User: What surface does this 75-residue minibinder cover on its target, an ArsR family transcriptional regulator from Bacteroidota?

The target, possibly one domain of the protein: MTSLMERISEEELNKASNILKVIAHPVRMCIVDLLRDNNRLSVVELQGLLNLEQPIASQHLTLMQDKGILRSERVGKNRFYSLAKTDLTRVVDCIEHCLGGSK

The starting binder: SLFDIFMELLTEHVDDLVKGILNGATEDELEKILQEYIEKGRKEAEEYGSEEQFERFVFIARFQFFAMMEFVENQ

Backbone model:
């Protein structure tokens, strides 16, 4: 066992791995970046900013919500997405830090 | 397509990082895994002639490596 293994449980490593696999897609990385800069965005706003058709944008958003990366809420007729505040927040924070640092 | 190839390479990259960490790999050994995947992507990009897709692939691969290292170090 190395010092890396001593600092993280296998369960937490697997959770981080799953998140990194899900966001290992140009569109989904952009979604994270957009939601980092904007507290929340509607499906229509995300569709426009990503230049995607709604069904395609919705597929990415639903996948990311199902995997615990995003959360959503309905406000009136619109559904809004934001970065989830869960046990996985540390991985999302690392993602935000790396994106911010590359700027 | 080149896109599908890159998505599979990025999935494999994360899997190999996890295997390395679980088997006690050093950070230098894990960085070698990253460089191997960058080279695989380069070879694929040369075959298809898409520098823009390759640059995007490299950004995501490096992001996977640094985010994983930071996550592990801060746990």
């Amino acid at each position: 066992m190395t010092s890396l293994m001593e600092r993280i449980s296998e369960e937490e490593l697997n959770k981080a791995s799953n998140i990194l696999k899900v966001i290992a897609h140009p569109v989904r990385m952009c979604i994270v970046d957009l939601l980092r800069d904007n507290n929340r965005l509607s499906v229509v706003e995300l569709q426009g900013l990503l230049n995607l058709e709604q069904p395609i944008a919705s597929q990415h958003l639903t996948l990311m919500q199902d995997k615990g990366i995003l959360r959503s809420e309905r406000v009136g007729k619109n559904r809004f997405y934001s970065l989830a505040k869960t046990d996985l927040t540390r991985v999302v924070d690392c993602i935000e830090h790396c994106l911010g640092g590359s700027k | 397509s080149l896109f599908d190839i890159f998505m599979e390479l990025l999935t494999e990259h994360v899997d190999d990082l996890v295997k390395g960490i679980l088997n006690g790999a050093t950070e230098d050994e894990l960085e070698k895994i990253l460089q191997e995947y960058i080279e695989k992507g380069r070879k694929e990009a040369e075959e298809y002639g898409s520098e823009e897709q390759f640059e995007r692939f490299v950004f995501i691969a490096r992001f996977q490596f640094f985010a994983m290292m930071e996550f592990v170090e801060n746990q």

Expert: It covers a largely hydrophobic surface running from the target's Leu4 through Leu13, Leu20 and Ala24 to Met29, together with a helix spanning Val91 to Leu99. Charged residues, including Glu10, Lys21 and Arg90, border it. The binder lays its first and third helices against this surface. All structures and binding outcomes here are computed predictions, not measurements. Each step is compared with the template, meaning the best design so far.

User: How would binding shift with I60V and A67P?

Expert: It would likely weaken. Both sit in the binder's third helix. Ile60 rests against the target's Ala24, Pro26 and Met29, and the shorter valine loses Pro26. Pro67 meets the target's Cys94, Ile95 and Cys98 more fully than alanine does, but proline lacks the backbone NH a helix needs. Either change could be responsible.

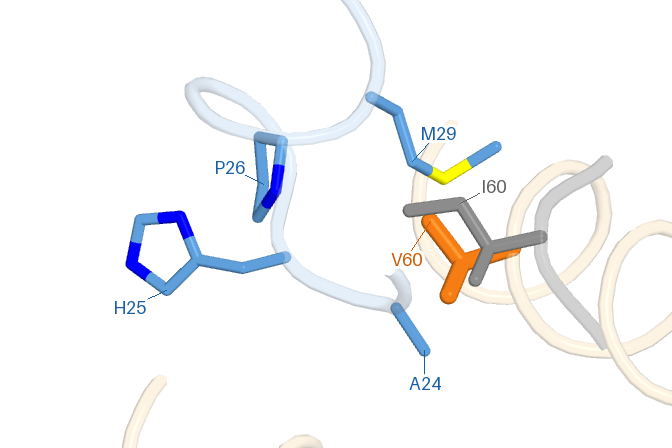
I60V, with the old side chain gray, the new one orange, and the target's Ala24, His25, Pro26 and Met29 blue. In every panel, a dashed line is a polar contact in that particular model; a bond that most other predictions lack is treated as absent in the text.

User: Predict the consequence of V14E and M68E for target engagement.

Expert: Probably far weaker engagement, with no reliable pose. In the template, first-helix Val14 touches the target's Ser17 and Lys21, while third-helix Met68 covers Leu13, Ser17 and Leu20. Burying carboxylates on this greasy patch would strip away their water, a plausible cost of the pair.

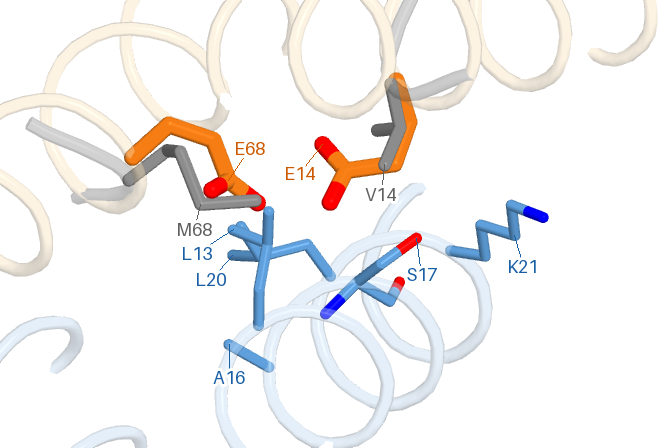
V14E and M68E laid onto the template's pose, near the target's Leu13, Ser17, Leu20 and Lys21.

User: Will the target be bound less tightly after M7D and L10M?

Expert: Yes, less tightly, by prediction. In the binder's first helix, Met7 grazes the target's Ala24 and His25, and Leu10 leans on Ala24. Neither replacement keeps a steady contact. Binder Gln64 picks up Ala24, apparently without making up for the lost nonpolar cover.

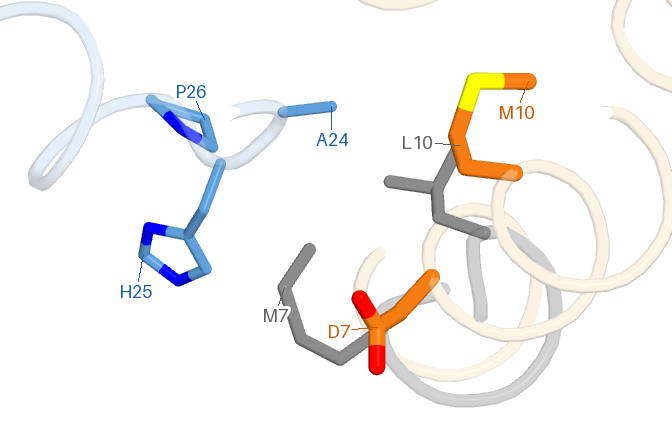
M7D and L10M beside the target's Ala24, His25 and Pro26.

User: Can the F59M and V72A variant out-bind the template?

Expert: No, it is expected to fall short, and its placement is uncertain. These positions lie toward opposite ends of the third helix: Phe59 meets the target's Leu99 and Ser102, and Val72 meets Leu4 and Ile8. Giving up a flat ring and a branched side chain together may loosen both ends.

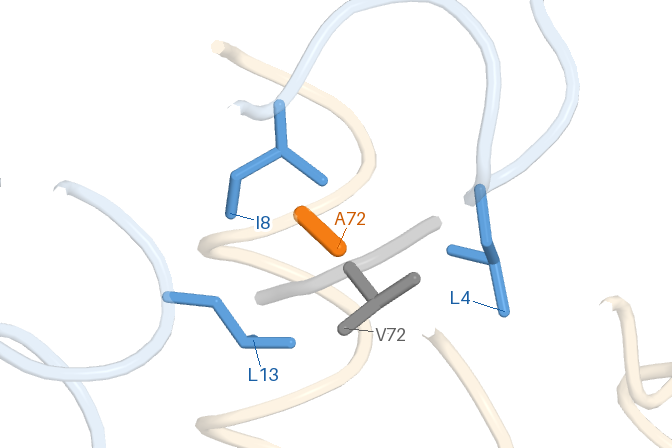
V72A near the target's Leu4, Ile8 and Leu13.

User: How would binding shift if the binder took on D15F and F63Y?

Expert: It would likely weaken sharply, leaving no dependable pose. The template's first-helix Asp15 forms a salt bridge with the target's Lys21, which phenylalanine cannot do. Third-helix Phe63 sits among the target's Ile23, Met29, Ile95 and Cys98, where a tyrosine hydroxyl might lack a partner. The two effects cannot be separated.

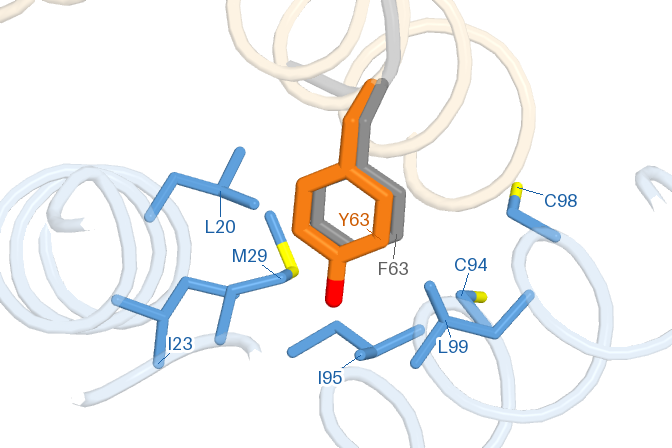
F63Y laid onto the template's pose, among the target's Ile23, Met29, Ile95 and Cys98.

User: What do M7F and R56K mean for engagement?

Expert: Probably weaker engagement. At binder position 7, phenylalanine only brushes the target's Lys21, Ala24 and Arg28, so its bulk adds little packing. In the third helix, Arg56 lies against the target's Pro26, whereas lysine finds no lasting contact. Which change matters more is unclear.

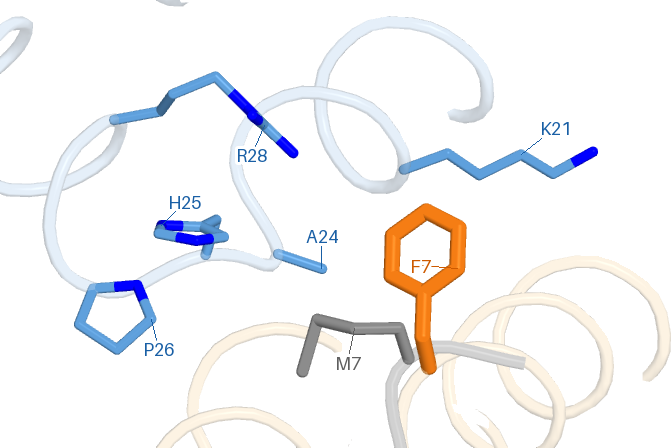
M7F near the target's Lys21, Ala24, His25 and Arg28.

User: Will the target be held less tightly after L22K and R56Q?

Expert: No, more tightly, the prediction says, and this pair becomes the template. Late in the first helix, Lys22 keeps leucine's contacts with the target's Met5, Glu10 and Leu13 and adds a salt bridge to Glu10. Lysine suits such an edge, offering a nonpolar stem and a charged tip. Gln56 only skims the target's Pro26, while binder Phe59, Ile60 and Phe66 gain contacts with Met29, His25 and Cys98, respectively. The salt bridge is an appealing explanation, but neither change is tested alone.

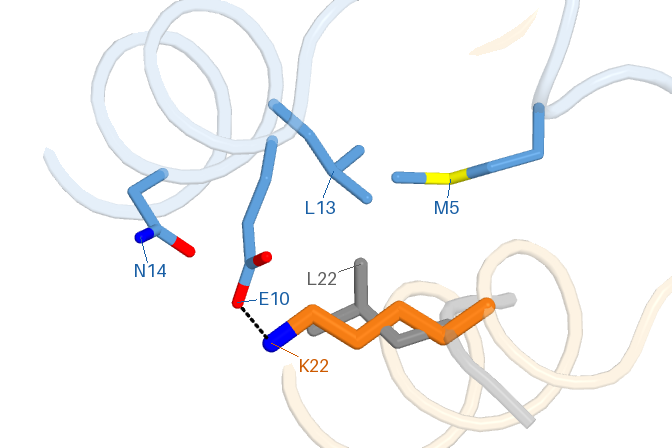
L22K beside the target's Met5, Glu10, Leu13 and Asn14.

User: Can M68V out-bind that new template?

Expert: No, it is predicted to fall far short. The binder's Met68 reaches the target's Leu13, Ala16 and Leu20, but valine scarcely reaches Leu20. Binder Phe71 also loses the target's Val91, and Gln75 loses Glu12, although Lys22 gains a hydrogen bond to Asn14. This lone change suggests that position 68 needs length as well as hydrophobicity.

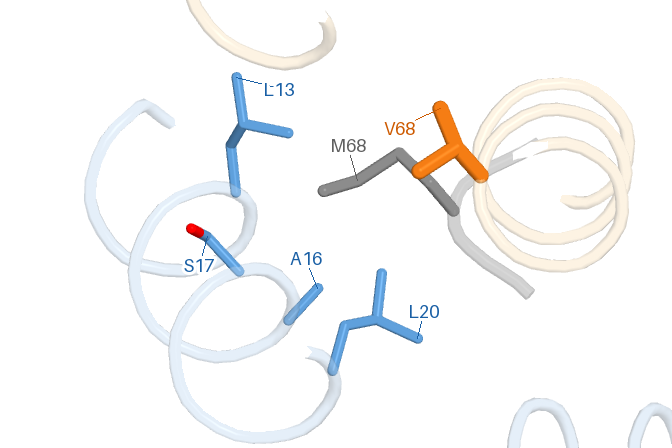
M68V facing the target's Leu13, Ala16, Ser17 and Leu20.

User: How would binding shift with R62Y and E70Y?

Expert: It would probably not shift, so the template stays. In the third helix, Arg62 hydrogen-bonds to the backbone of the target's Lys103, while Tyr62 lies on Leu99 instead. Glu70 touches the target's Cys94, while Tyr70 meets Asp87 and Val91 and hydrogen-bonds to Asp87. Neighboring contacts come and go, and the exchanges seem to balance.

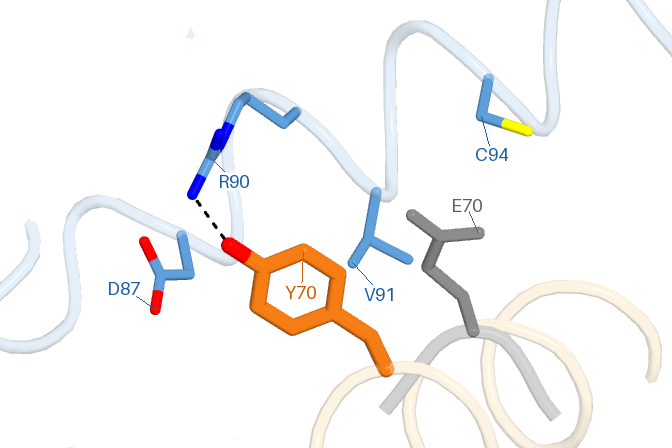
E70Y near the target's Asp87, Arg90, Val91 and Cys94.

User: Predict the consequence of E70D.

Expert: Probably no change in engagement. Aspartate keeps the charge but is shorter, giving up the target's Cys94 and just grazing Arg90. Binder Ile60 also loses the target's His25, and Phe66 loses Cys98. These contacts appear to contribute little.

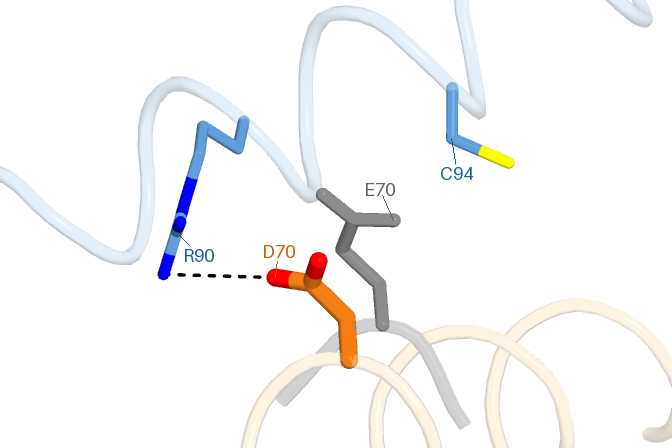
E70D beside the target's Arg90 and Cys94.

User: Will the target be bound less tightly after L10F and G24Y?

Expert: No, about equally tightly in the model. Binder Phe10 rests on the target's Ala24 just as leucine does. Position 24 of the binder lies in the loop after the first helix, where glycine and tyrosine alike hardly reach the target's Ser3. Neither ring finds a new surface to cover.

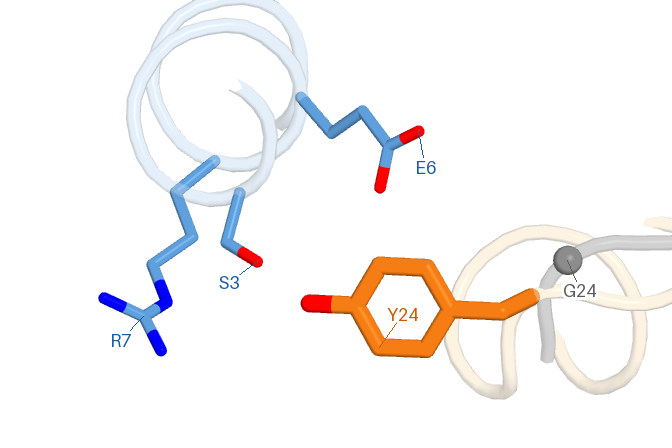
G24Y near the target's Ser3, Glu6 and Arg7.

User: Can the I33V and Q75N variant beat the template?

Expert: No, a tie is predicted. Position 33, in the binder's second helix, has no steady target contact with either residue. At the binder's tail, Gln75 lies against the target's Ile8 and Glu12, while the shorter asparagine only brushes Arg7, Glu12 and Arg90. The tail's packing seems dispensable.

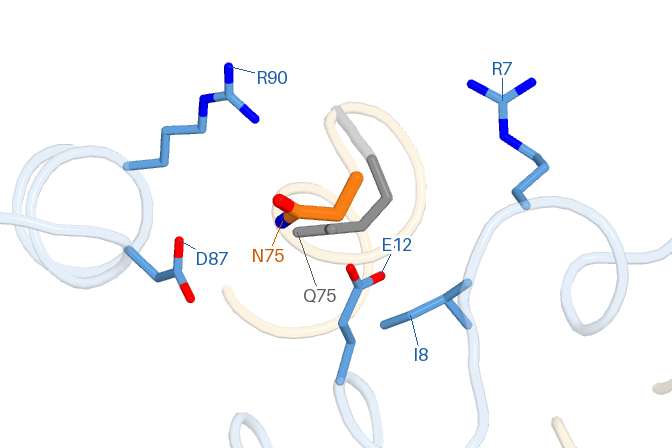
Q75N near the target's Arg7, Ile8, Glu12 and Arg90.

User: How would binding respond to E70V and F71R?

Expert: It would likely weaken greatly, and the pose is unresolved. In the template's third helix, Glu70 touches the target's Cys94, and Phe71 nestles among Ile8, Glu12, Ala16 and Val91. Since position 70 tolerates other substitutions, a charge in that mostly nonpolar hollow is the likelier cause, though valine also favors helices less than glutamate does.

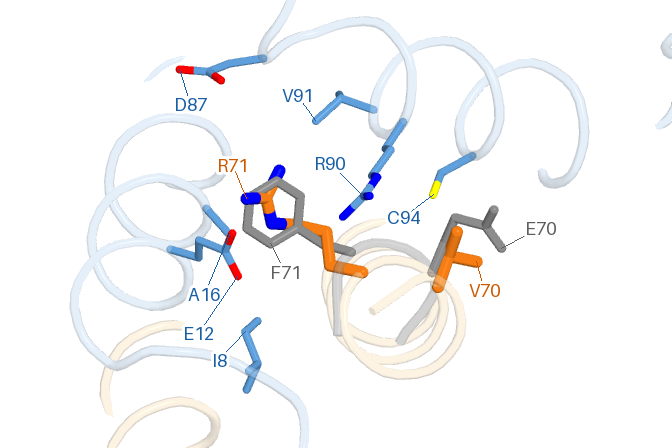
E70V and F71R near the target's Ile8, Glu12, Ala16, Val91 and Cys94.

User: Predict the consequence of K22P and F63M.

Expert: Probably far weaker engagement, without a trustworthy pose. Proline cannot supply Lys22's salt bridge to the target's Glu10 and may distort the binder's first helix. Methionine replaces the broad Phe63 ring, which in this template fills a pocket lined by the target's Leu20, Ile23, Met29, Val91, Cys94, Ile95 and Cys98. Both could hurt.

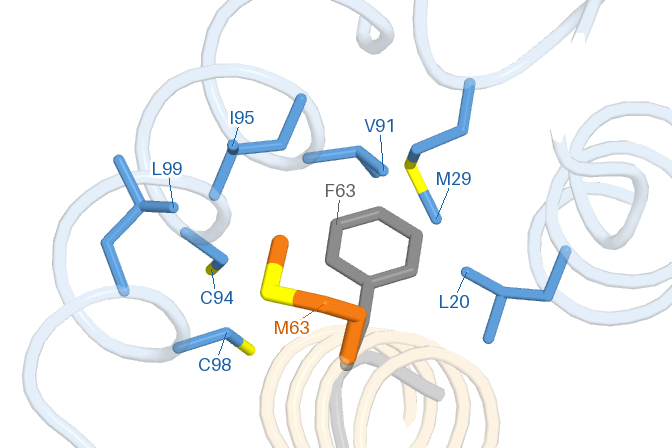
F63M laid onto the template's pose, among the target's Leu20, Met29, Val91, Ile95 and Cys98.

User: Will the target be bound less tightly after K22P and F59L?

Expert: Yes, much less tightly according to the prediction, again with no settled pose. The template's Phe59 covers the target's Met29, Cys98 and Leu99, and leucine offers less surface. Proline at binder position 22 is common to this step and the previous one, so it may explain both, leaving the effect of F59L unknown.

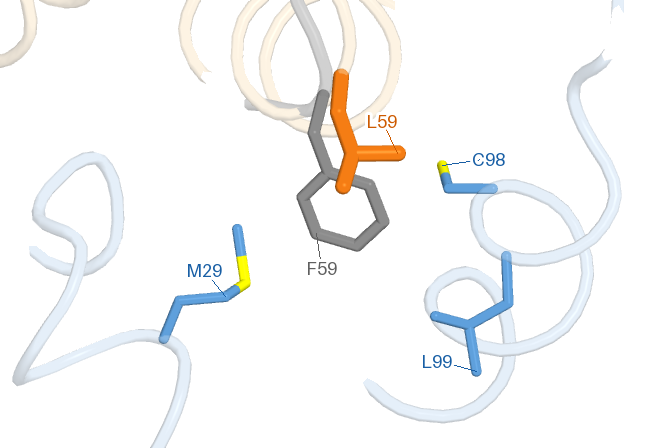
F59L laid onto the template's pose, beside the target's Met29, Cys98 and Leu99.

User: Can the F63W variant out-bind the template?

Expert: Yes, it is predicted to, and it becomes the template. Binder Trp63 keeps phenylalanine's pocket contacts, extends to the target's Ala24, and hydrogen-bonds to the backbone of Val91. Binder Gln64 gains a hydrogen bond to the backbone of the target's Leu20, while Glu70 loses Cys94 and Gln75 loses Glu12. The gain belongs to this single change, probably because the indole fills the pocket more fully and finds a partner for its NH.

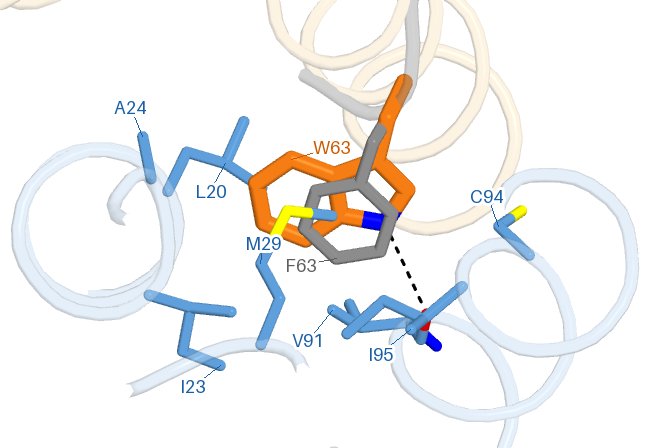
F63W among the target's Leu20, Ile23, Ala24, Met29, Val91 and Ile95.

User: How would binding shift if the binder now took on Q56M and E70Y?

Expert: It would probably stay about the same. Binder Met56 touches the target's Pro26, as glutamine does in this template. Tyr70 spreads over the target's Arg90, Cys94 and His97, where glutamate only grazes Arg90. However, binder Ile60 loses Pro26 and Asn74 loses Arg90, so added contact at the rim may be offset elsewhere.

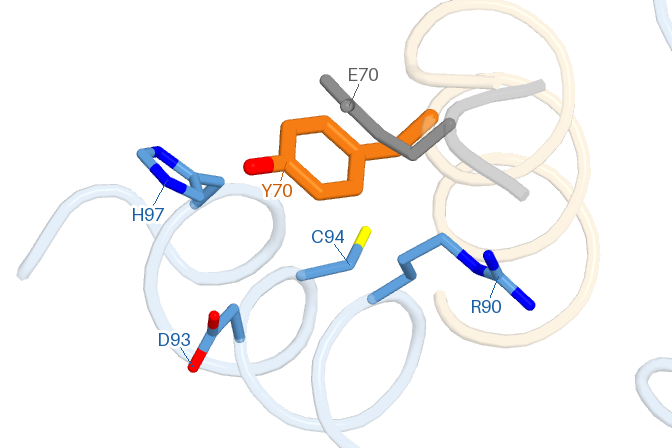
E70Y beside the target's Arg90, Asp93, Cys94 and His97.

User: Predict the consequence of D15Q and Q64L.

Expert: Probably far weaker engagement, with no convincing pose. Neutral glutamine cannot keep binder Asp15's salt bridge to the target's Lys21. In the third helix, Gln64 touches the target's Ala24 and hydrogen-bonds to the Leu20 backbone, a bond that leucine's side chain cannot make. Either polar loss could explain the result.

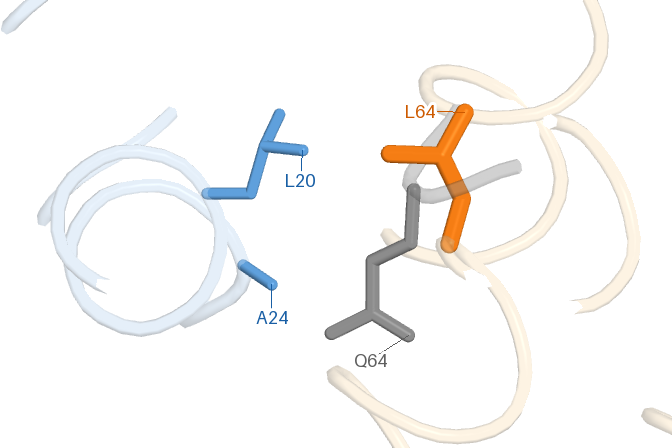
Q64L next to the target's Leu20 and Ala24.

User: Which design comes out best, and what does this target want from a binder?

Expert: The best design carries L22K, R56Q and F63W. It is predicted to bind far better than the start, with a confidently modeled interface.

Its sequence: SLFDIFMELLTEHVDDLVKGIKNGATEDELEKILQEYIEKGRKEAEEYGSEEQFEQFVFIARWQFFAMMEFVENQ

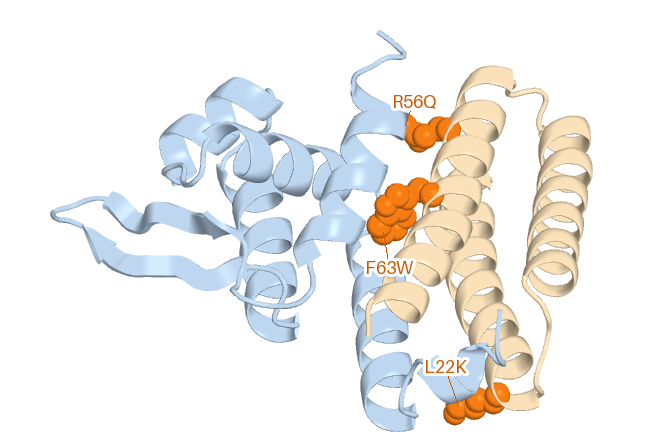
The final complex, with the target pale blue, the binder pale orange and the side chains that differ from the start as orange spheres.

The predictions favor a large hydrophobic core on the binder's third helix. The clearest evidence supports tryptophan at 63, filling the pocket and bonding to the target's Val91 backbone, and a long side chain such as methionine at 68, covering the target's Leu13, Ala16 and Leu20. Paired changes also suggest keeping the binder's Val14, Phe59, Ile60, Phe71 and Val72 nonpolar and no smaller.

Around that core, they favor polar residues with matching partners, again on evidence from pairs: binder Asp15 with the target's Lys21, Lys22 with Glu10, and Gln64 with the Leu20 backbone. Binder positions 24, 33, 62, 70 and 75 appear to accept the replacements in the tied steps without benefit. The predictions argue against shortening core side chains, placing charges on the hydrophobic surface, removing those polar partners, and putting proline in the contacting helices.